A binder at this site on FAD assembly factor SdhE, from an unclassified Sandarakinorhabdus, faced a mixed chemical problem. A helix carried positively charged arginines beside greasy aromatic rings, while the adjoining loop offered backbone groups that needed well-placed hydrogen-bond partners. All structures here were models, and binding effects were predicted from them, not measured.

Target (possibly one domain of the protein): MSHDHRLRRLNFRAWHRGTKEADLLIGGFATRYAAGWNDAELRWFEAILDEQDVDVMGWAFGTIAVPPAFQGPLMDDLKKLDYVAVAMR

Starting antibody Fv: VH: EVQLVESGGGLVQPGGSLRLSCAASGFTISDSYMHWVRQAPGKGLEWVSAIIGKGDNTYYADSVKGRFTISRDNSKNTLYLQMNSLRAEDTAVYYCARLSDDEDDDIIGMDVWGQGTLVTVSS VL: DIQMTQSPSSLSASVGDRVTITCQASQDPLMMFNWYQQKPGKAPKLLIYDIDELHTGVPSRFSGSGSGTDFTFTISSLQPEDIATYYCQQTLRTPYTFGQGTKVEIK

Here is the predicted structure of the unmutated complex.
């Protein structure tokens, strides 16, 4: 799969979580950051997409402890939540 | 081999209800992204509703939200659209469609469509 | 919502002519952009997905291009069987909006 096709699939998955809130958070995050990701960062986010949305949102809001496997700079970006307001526009 | 067949269209008065069915064969709707798309006579295509994922997450166009309900019965491999509080502007041919992906995780567009079923809402 | 503005609304061309249809999205659909053909009395048929990928069995005279928010659909040499209405669509996020359609006729 080409890098461009991988990004398109990832963005589709990010925007189709099933609730408006999850779509905006996870889809908005991908829209803001994914174009600049290397392979390791893409694998990190693809793993996030396999998790339950209630967990991912809880990590982002800080109401659920982040598992060690997901800790790092991309999780720090997810917690910023500033991309949600942009996605709503 | 892969086929969608809509049924349940007809004439109904404003404020009435109809339930559309879409029978799928050659693939499993529970594994698919299923949609309703409508077309008013002489007009373009309008996306209406989708049901996506294992949890049956549902989405609606603003024009039908609160009045229409998409659902599926996986044991019958059948998609439904319950249409309540029908209005004249809901008059259209209603298509069901599958949004597909391929084995390389590419998103393909709506590659399987039914023949459509006509809903006429007239006082 | 992502709005899709398609133009022209109709066109007439001779057999063999190059036909071009444009579509503009109000926001970048991130490559999730398709073209459909609908012949009178028939369901739509997928022609192109991912901006420029021909669906299986679609003749090579059909092509797509574009980036960002501006997209183009081309028939390199119009054939009589290409009389139809053509639609663009984005599938990034719901509602999966279609363009208004372009009716293509033979002169």
């Amino acid at each position: 799969m080409s890098h461009d096709h991988r990004l398109r699939r990832l963005n589709f998955r990010a925007w189709h979580r099933g609730t408006k809130e999850a779509d905006l958070l996870i889809g908005g995050f991908a829209t803001r950051y994914a174009a600049g990701w290397n392979d390791a960062e893409l694998r990190w986010f693809e793993a996030i997409l396999d998790e339950q949305d209630v967990d991912v949102m809880g990590w982002a809001f800080g109401t659920i402890a982040v598992p060690p496997a997901f800790q790092g700079p991309l999780m720090d970006d997810l917690k910023k939540l500033d991309y949600v307001a942009v996605a709503m526009r | 081999e892969v086929q969608l067949v809509e049924s349940g269209g007809g004439l109904v008065q404003p404020g009435g209800s109809l339930r559309l069915s879409c029978a799928a064969s050659g693939f499993t709707i529970s594994d698919s992204y299923m949609h309703w798309v409508r077309q008013a006579p002489g007009k373009g295509l309008e996306w209406v509703s989708a049901i996506i994922g294992k949890g049956d997450n549902t989405y609606y166009a603003d024009s039908v939200k609160g009045r229409f309900t998409i659902s599926r019965d996986n044991s019958k491999n059948t998609l439904y659209l319950q249409m309540n509080s029908l209005r004249a502007e809901d008059t259209a041919v209603y298509y069901c469609a599958r949004l597909s992906d391929d084995e390389d995780d590419d998103i393909i567009g709506m590659d399987v469509w039914g023949q459509g079923t006509l809903v006429t809402v007239s006082s | 919502d992502i709005q899709m503005t398609q133009s022209p609304s109709s066109l007439s061309a001779s057999v063999g002519d190059r036909v071009t249809i444009t579509c503009q999205a109000s926001q970048d659909p991130l490559m999730m952009f398709n073209w459909y053909q609908q012949k009178p009395g028939k369901a739509p048929k997928l022609l192109i997905y991912d901006i420029d990928e021909l669906h299986t069995g679609v003749p090579s005279r059909f092509s797509g291009s574009g980036s960002g928010t501006d997209f183009t659909f081309t028939i390199s040499s119009l054939q009589p069987e290409d009389i139809a209405t053509y639609y663009c669509q984005q599938t990034l996020r719901t509602p999966y909006t279609f363009g208004q359609g372009t009716k293509v006729e033979i002169k």

H: and L: mark the antibody's heavy and light chains, each numbered sequentially, and unprefixed residues belong to the target.

## Variant 1

The first swap was L:Tyr96 to Phe, in CDR-L3. The starting design had no reliable docked position, so its contacts were unknown. The predicted consequence for complex formation was a loss. Placement stayed uncertain, leaving the cost of removing the hydroxyl unexplained.

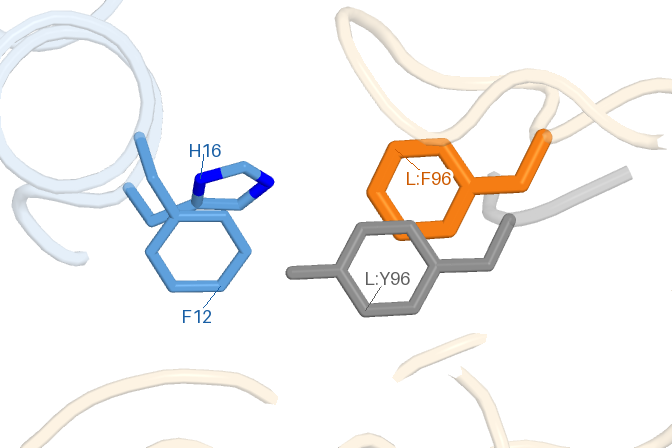
L:Tyr96 to Phe near Phe12 and His16, with the old side chain gray, the new one orange and target residues blue. These views use one predicted model apiece and draw its polar contacts as dashes; a bond that most other predictions lack is treated as absent in the text.

## Variant 2

L:Leu30 to Arg came with L:Arg93 to Lys, again without known contacts. Predicted binding weakened relative to the start. The model still did not settle, and neither swap could be blamed individually.

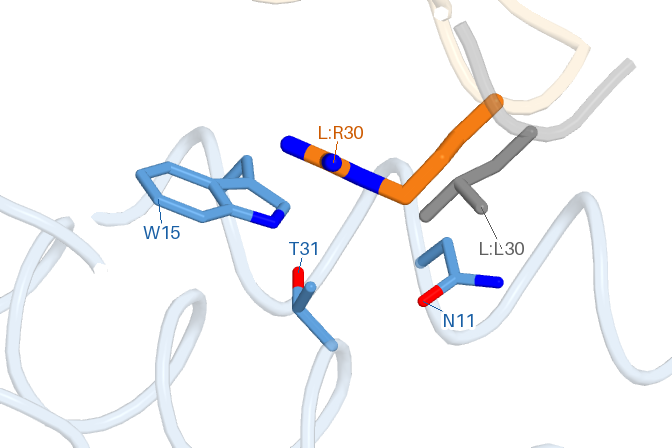
L:Leu30 to Arg with Asn11, Trp15 and Thr31.

## Variant 3

H:Ile52 to Val trimmed a carbon from CDR-H2. Modelled recognition was about equal to that of the start, which was retained. No dependable interface emerged.

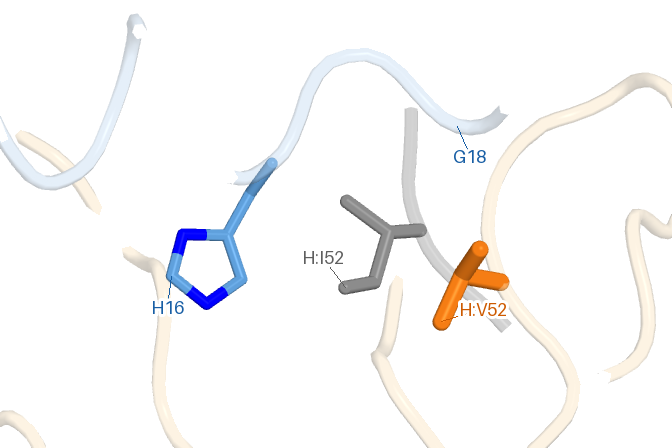
H:Ile52 to Val with His16 and Gly18.

## Variant 4

H:Ile107 to Leu was paired with L:Glu53 to Val. With both in place, the binder was predicted to roughly match the start. Docking remained unresolved, and neither was kept.

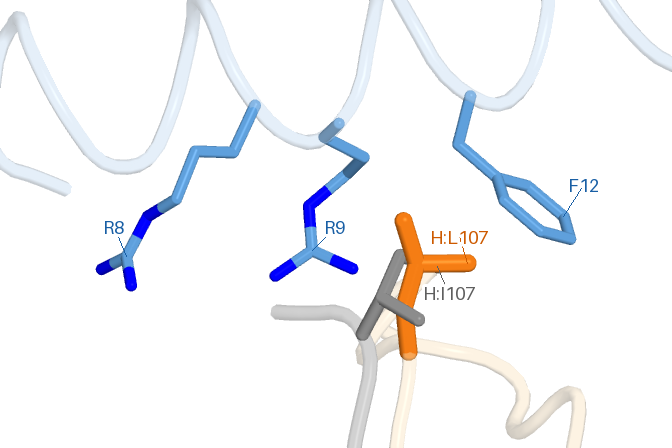
H:Ile107 to Leu with Arg8, Arg9 and Phe12.

## Variant 5

L:Met31 to Gly removed a CDR-L1 side chain whose contacts were unknown. It raised predicted affinity greatly, making this the best design so far. The complex now had a credible arrangement, with the glycine just grazing Arg8. The methionine may have obstructed approach to the helix, or glycine may have let the loop relax.

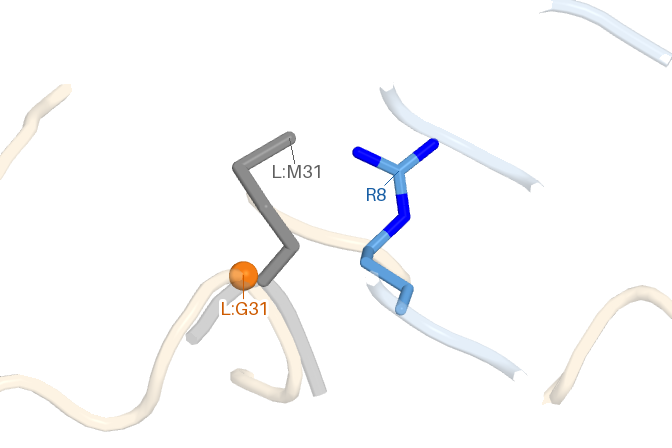
L:Met31 to Gly with Arg8.

## Variant 6

H:Asn57 to Trp came with L:Gln27 to Trp. The asparagine had hydrogen-bonded to the Arg17 backbone and rested on Gly18, while the glutamine had bonded to the Arg89 backbone. The computed result was a large loss against the best design so far. The model no longer docked convincingly, perhaps because one or both bulky rings did not fit.

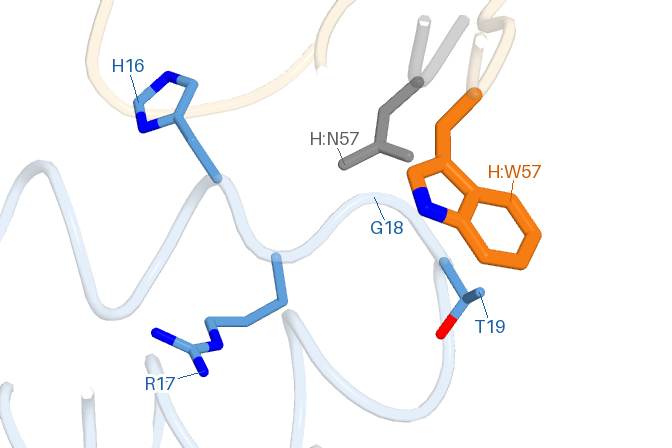
H:Asn57 to Trp with His16, Arg17, Gly18 and Thr19.

## Variant 7

H:Asp105 to Thr and H:Ile108 to Phe both altered CDR-H3. The aspartate had brushed Met1 and Arg9, and the isoleucine had no consistent partner. Predicted binding improved, and both swaps were carried forward.

The threonine made no lasting contact, but the phenylalanine packed against Arg8, Arg9 and Phe12, while H:Ile107 left Phe12. An aromatic ring can suit both arginines and another ring, although the pairing prevented crediting it alone.

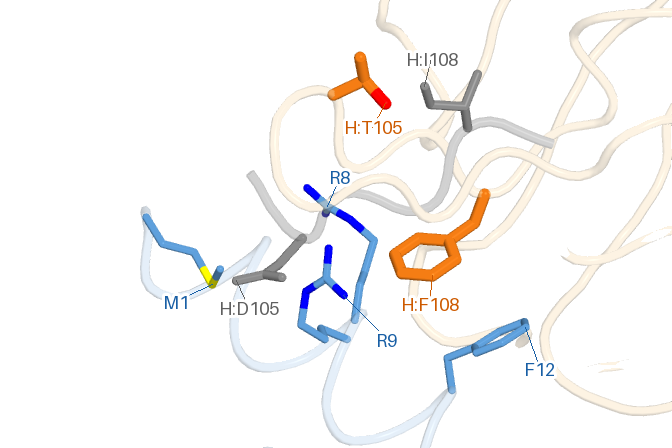
H:Ile108 to Phe and H:Asp105 to Thr with Met1, Arg8, Arg9 and Phe12.

## Variant 8

H:Asn57 to Gly removed the side chain that bonded to the Arg17 backbone and lay against Gly18. Modelled recognition was far better than in the best design so far, and the swap stayed.

The glycine hardly reached Gly18, but H:Ile52 and H:Tyr59 now packed there, and H:Tyr33 replaced H:Tyr59 against His16. Making room apparently mattered more than one hydrogen bond, which also fitted the earlier result with tryptophan.

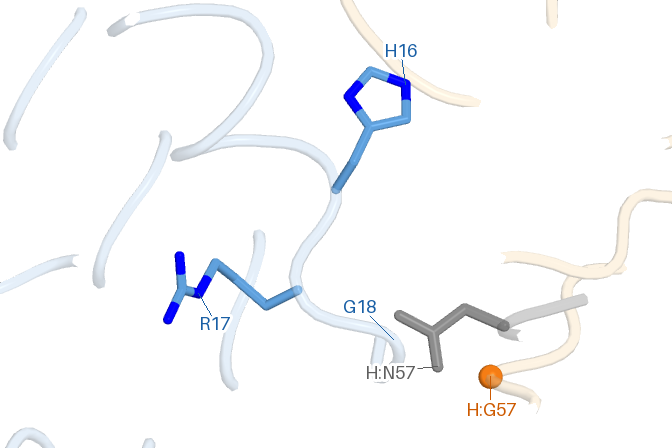
H:Asn57 to Gly with His16, Arg17 and Gly18.

## Variant 9

L:Met32 to Phe replaced a side chain nestled against Arg8, Asn11 and Phe12. The variant was predicted to underperform the best design so far. The ring kept those partners, but H:Phe108 lost Arg8 and L:Leu30 lost Asn11. Flexible methionine probably accommodated its neighbors better.

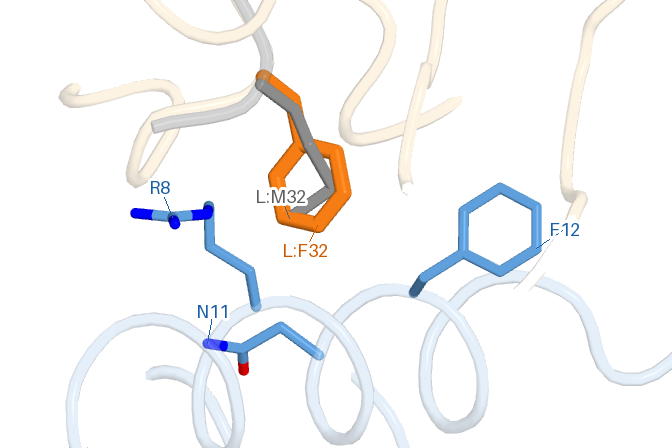
L:Met32 to Phe with Arg8, Asn11 and Phe12.

## Variant 10

H:Tyr59 to Gln changed a residue that both packed against and hydrogen-bonded to Gly18 and Asp23. It lowered predicted affinity and was dropped. Glutamine kept both bonds but packed on Lys20 instead, and the L:Thr91 backbone gained a bond to His16. The ring's broad surface therefore seemed to matter beyond its hydroxyl.

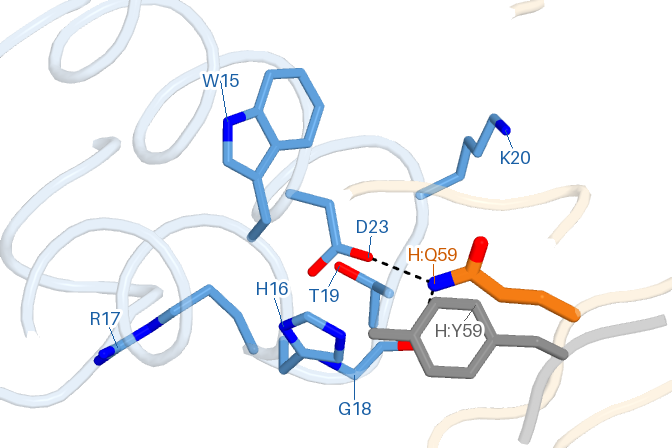
H:Tyr59 to Gln with the target stretch from Trp15 to Lys20, and Asp23.

## Variant 11

L:Thr91 to Ser took a methyl from a residue in marginal contact with Phe12 and His16. The computed effect on complex formation was a gain, giving a new best design so far.

Serine's contacts were equally faint. H:Tyr59 gained a bond to the Arg17 backbone, while the H:Asp102 backbone lost its bond to Arg9 and L:Asp50 stopped packing on Arg8. This mixed exchange did not clearly explain the gain.

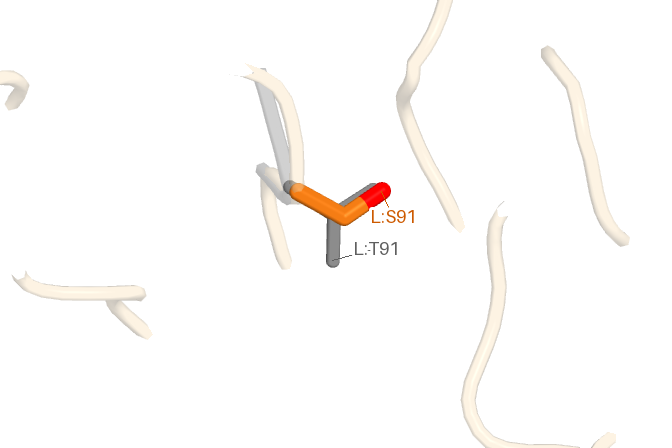
L:Thr91 to Ser, with no target residue close enough to be drawn.

## Variant 12

L:Thr94 to Ile altered a residue whose backbone bonded to Lys20. Predicted binding was essentially unchanged, so threonine stayed. Isoleucine and H:Ile52 packed on His16, H:Tyr59 moved a backbone-directed bond from Arg17 to Thr19, and L:Asp1 lost its bond with Arg89. Gains and losses presumably cancelled.

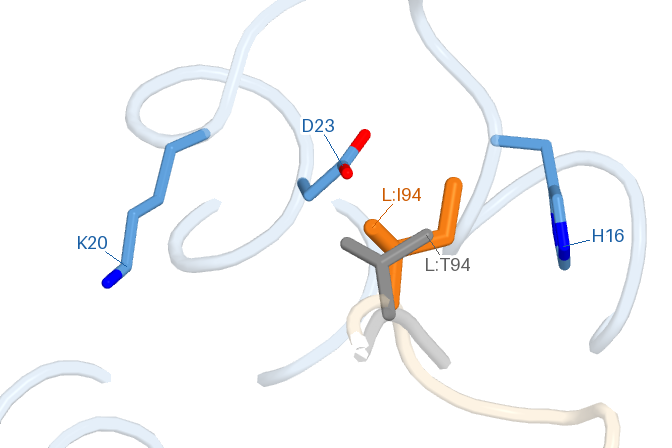
L:Thr94 to Ile with His16, Lys20 and Asp23.

## Variant 13

L:Leu30 to Trp enlarged a side chain lying against Asn11 and Thr31. Modelled recognition was poorer than in the best design so far. Tryptophan kept Asn11 but traded Thr31 for Ala35, and new CDR-H3 contacts with Arg9 and Phe12 did not compensate. Compact leucine may simply have fitted better, consistent with the earlier variant carrying arginine here.

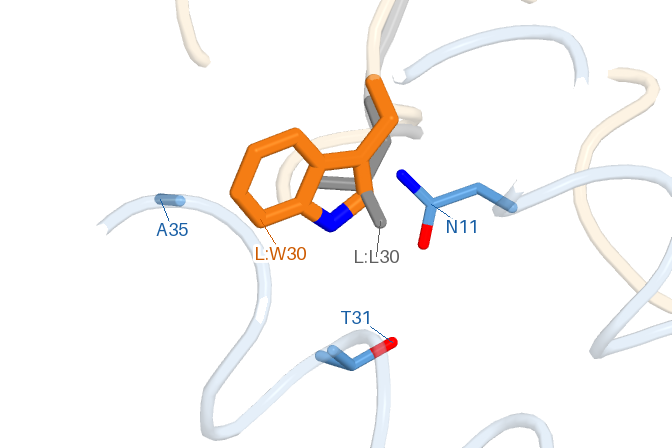
L:Leu30 to Trp with Asn11, Thr31 and Ala35.

## Variant 14

L:Arg93 to Lys was now tried alone. Arginine had packed on Trp15 and bonded to the Ala87 backbone. The binder was expected to roughly match the best design so far, and arginine was retained.

Lysine preserved both interactions, suggesting that either long, positive side chain served. Elsewhere, L:Gln27 gained a bond to the Arg89 backbone and L:Leu92 lost Asn11.

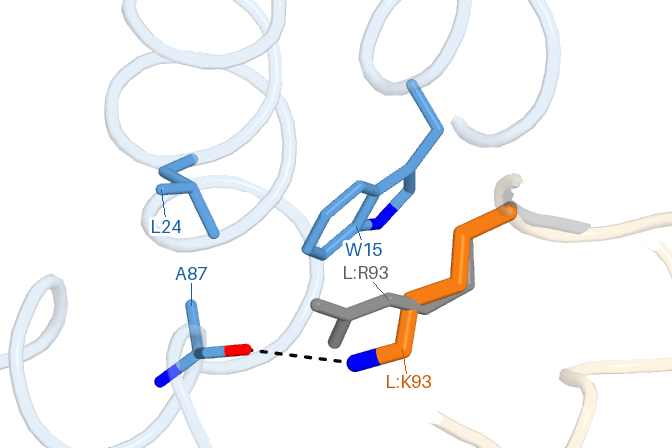
L:Arg93 to Lys with Trp15, Leu24 and Ala87.

## Variant 15

H:Glu103 to Gln neutralized a salt-bridge partner of Arg9. It left predicted affinity near baseline and was not adopted. Glutamine only skimmed Arg9, while H:Asp101 gained packing on Phe12 and L:Asp50 on Arg8. With H:Asp101 and H:Asp106 nearby, the charge was probably redundant.

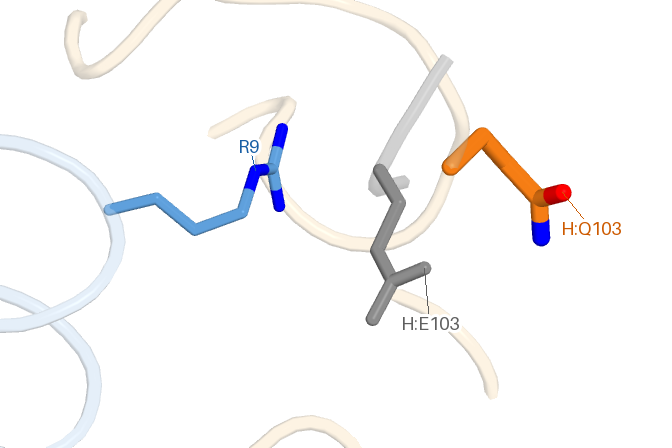
H:Glu103 to Gln with Arg9.

## Variant 16

H:Phe108 to Leu removed the ring touching Arg8, Arg9 and Phe12. The model showed no real difference in complex formation, so phenylalanine remained. Leucine held only Phe12, but H:Asp106 formed a salt bridge with Arg8 and L:Asp50 packed against that arginine. Those neighbors may have compensated, making the ring dispensable.

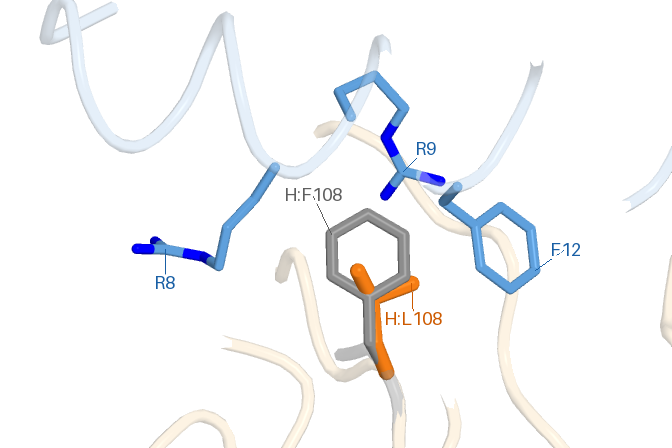
H:Phe108 to Leu with Arg8, Arg9 and Phe12.

## Variant 17

L:Gln27 to Tyr replaced a residue that by now only brushed Arg89. Predicted binding weakened relative to the best design so far. Tyrosine reached Thr31, but L:Asp1 lost its backbone bond with Arg89 and L:Leu92 lost Asn11. A large ring here may have disturbed its neighbors, as tryptophan could have done earlier.

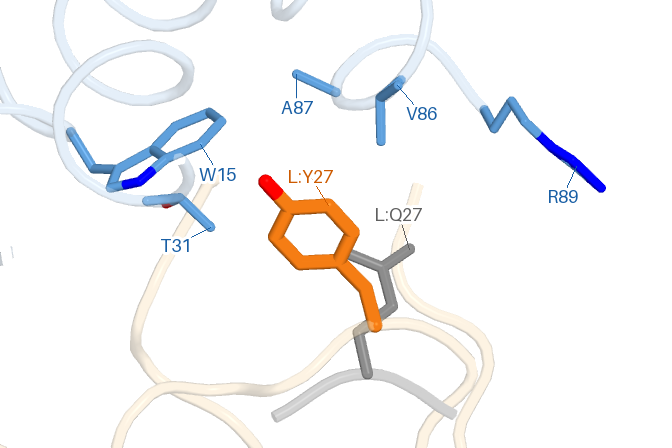
L:Gln27 to Tyr with Trp15, Thr31, Val86, Ala87 and Arg89.

## Variant 18

L:Thr94 to Trp revisited the residue whose backbone bonded to Lys20. Modelled recognition about equalled that of the best design so far, and the swap was set aside.

Tryptophan packed on His16 and bonded to the Trp15 backbone. As with isoleucine, H:Tyr59 switched from Arg17 to Thr19 and L:Asp1 lost Arg89, while L:Leu30 also left Thr31. Added bulk again seemed merely to trade contacts.

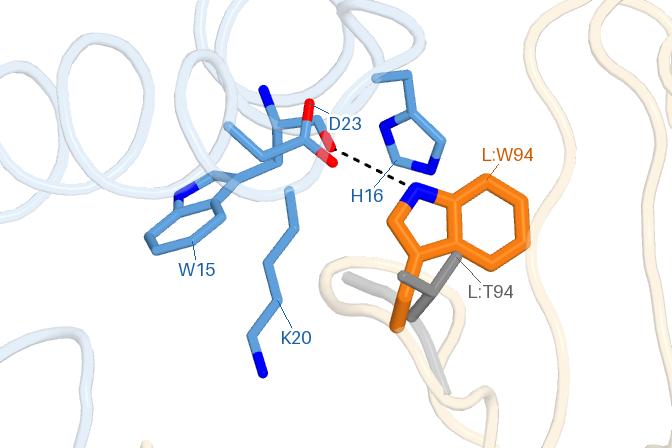
L:Thr94 to Trp with Trp15, His16, Lys20 and Asp23.

## The overall best and its interface

Variant 11 was the overall best, combining L:Met31 to Gly, H:Asp105 to Thr, H:Ile108 to Phe, H:Asn57 to Gly and L:Thr91 to Ser. It had a confidently modelled interface and far better predicted binding than the start.

Final sequence: VH: EVQLVESGGGLVQPGGSLRLSCAASGFTISDSYMHWVRQAPGKGLEWVSAIIGKGDGTYYADSVKGRFTISRDNSKNTLYLQMNSLRAEDTAVYYCARLSDDEDTDIFGMDVWGQGTLVTVSS VL: DIQMTQSPSSLSASVGDRVTITCQASQDPLGMFNWYQQKPGKAPKLLIYDIDELHTGVPSRFSGSGSGTDFTFTISSLQPEDIATYYCQQSLRTPYTFGQGTKVEIK

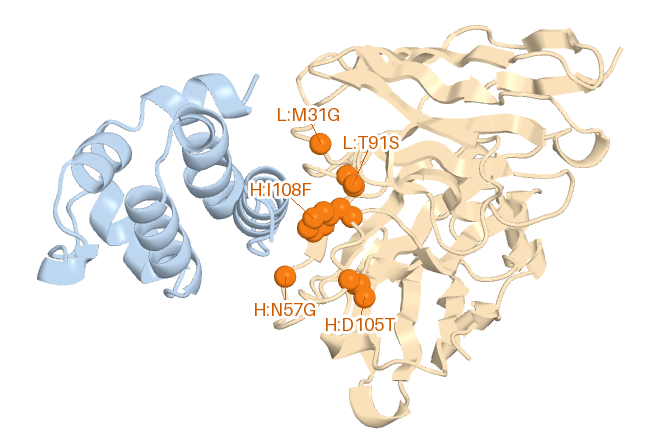
The whole final complex, with the target pale blue, the binder pale orange and side chains that differ from the start as orange spheres.

On the helix, the predictions favored a hydrophobic cluster around Phe12, built from H:Tyr33, H:Leu99, flexible L:Met32 and either phenylalanine or leucine at H:108. Acidic residues met the arginines, with L:Asp50 at Arg8 and H:Asp101, H:Glu103 and H:Asp106 at Arg9, though H:Glu103 could be neutralized. L:Leu30 and L:Leu92 covered Asn11, and either arginine or lysine at L:93 suited Trp15.

Around the loop, they favored tyrosine at H:59, combining packing with hydrogen bonds, alongside H:Ile52 on Gly18 and L:Tyr96 on His16. L:94 tolerated larger residues without benefit.

Above all, the predictions favored small residues beside these contacts: glycine at L:31 and H:57, and serine at L:91. The changes to avoid were losing the H:Tyr59 ring and putting bulky aromatics at L:27, L:30, L:32 and probably H:57.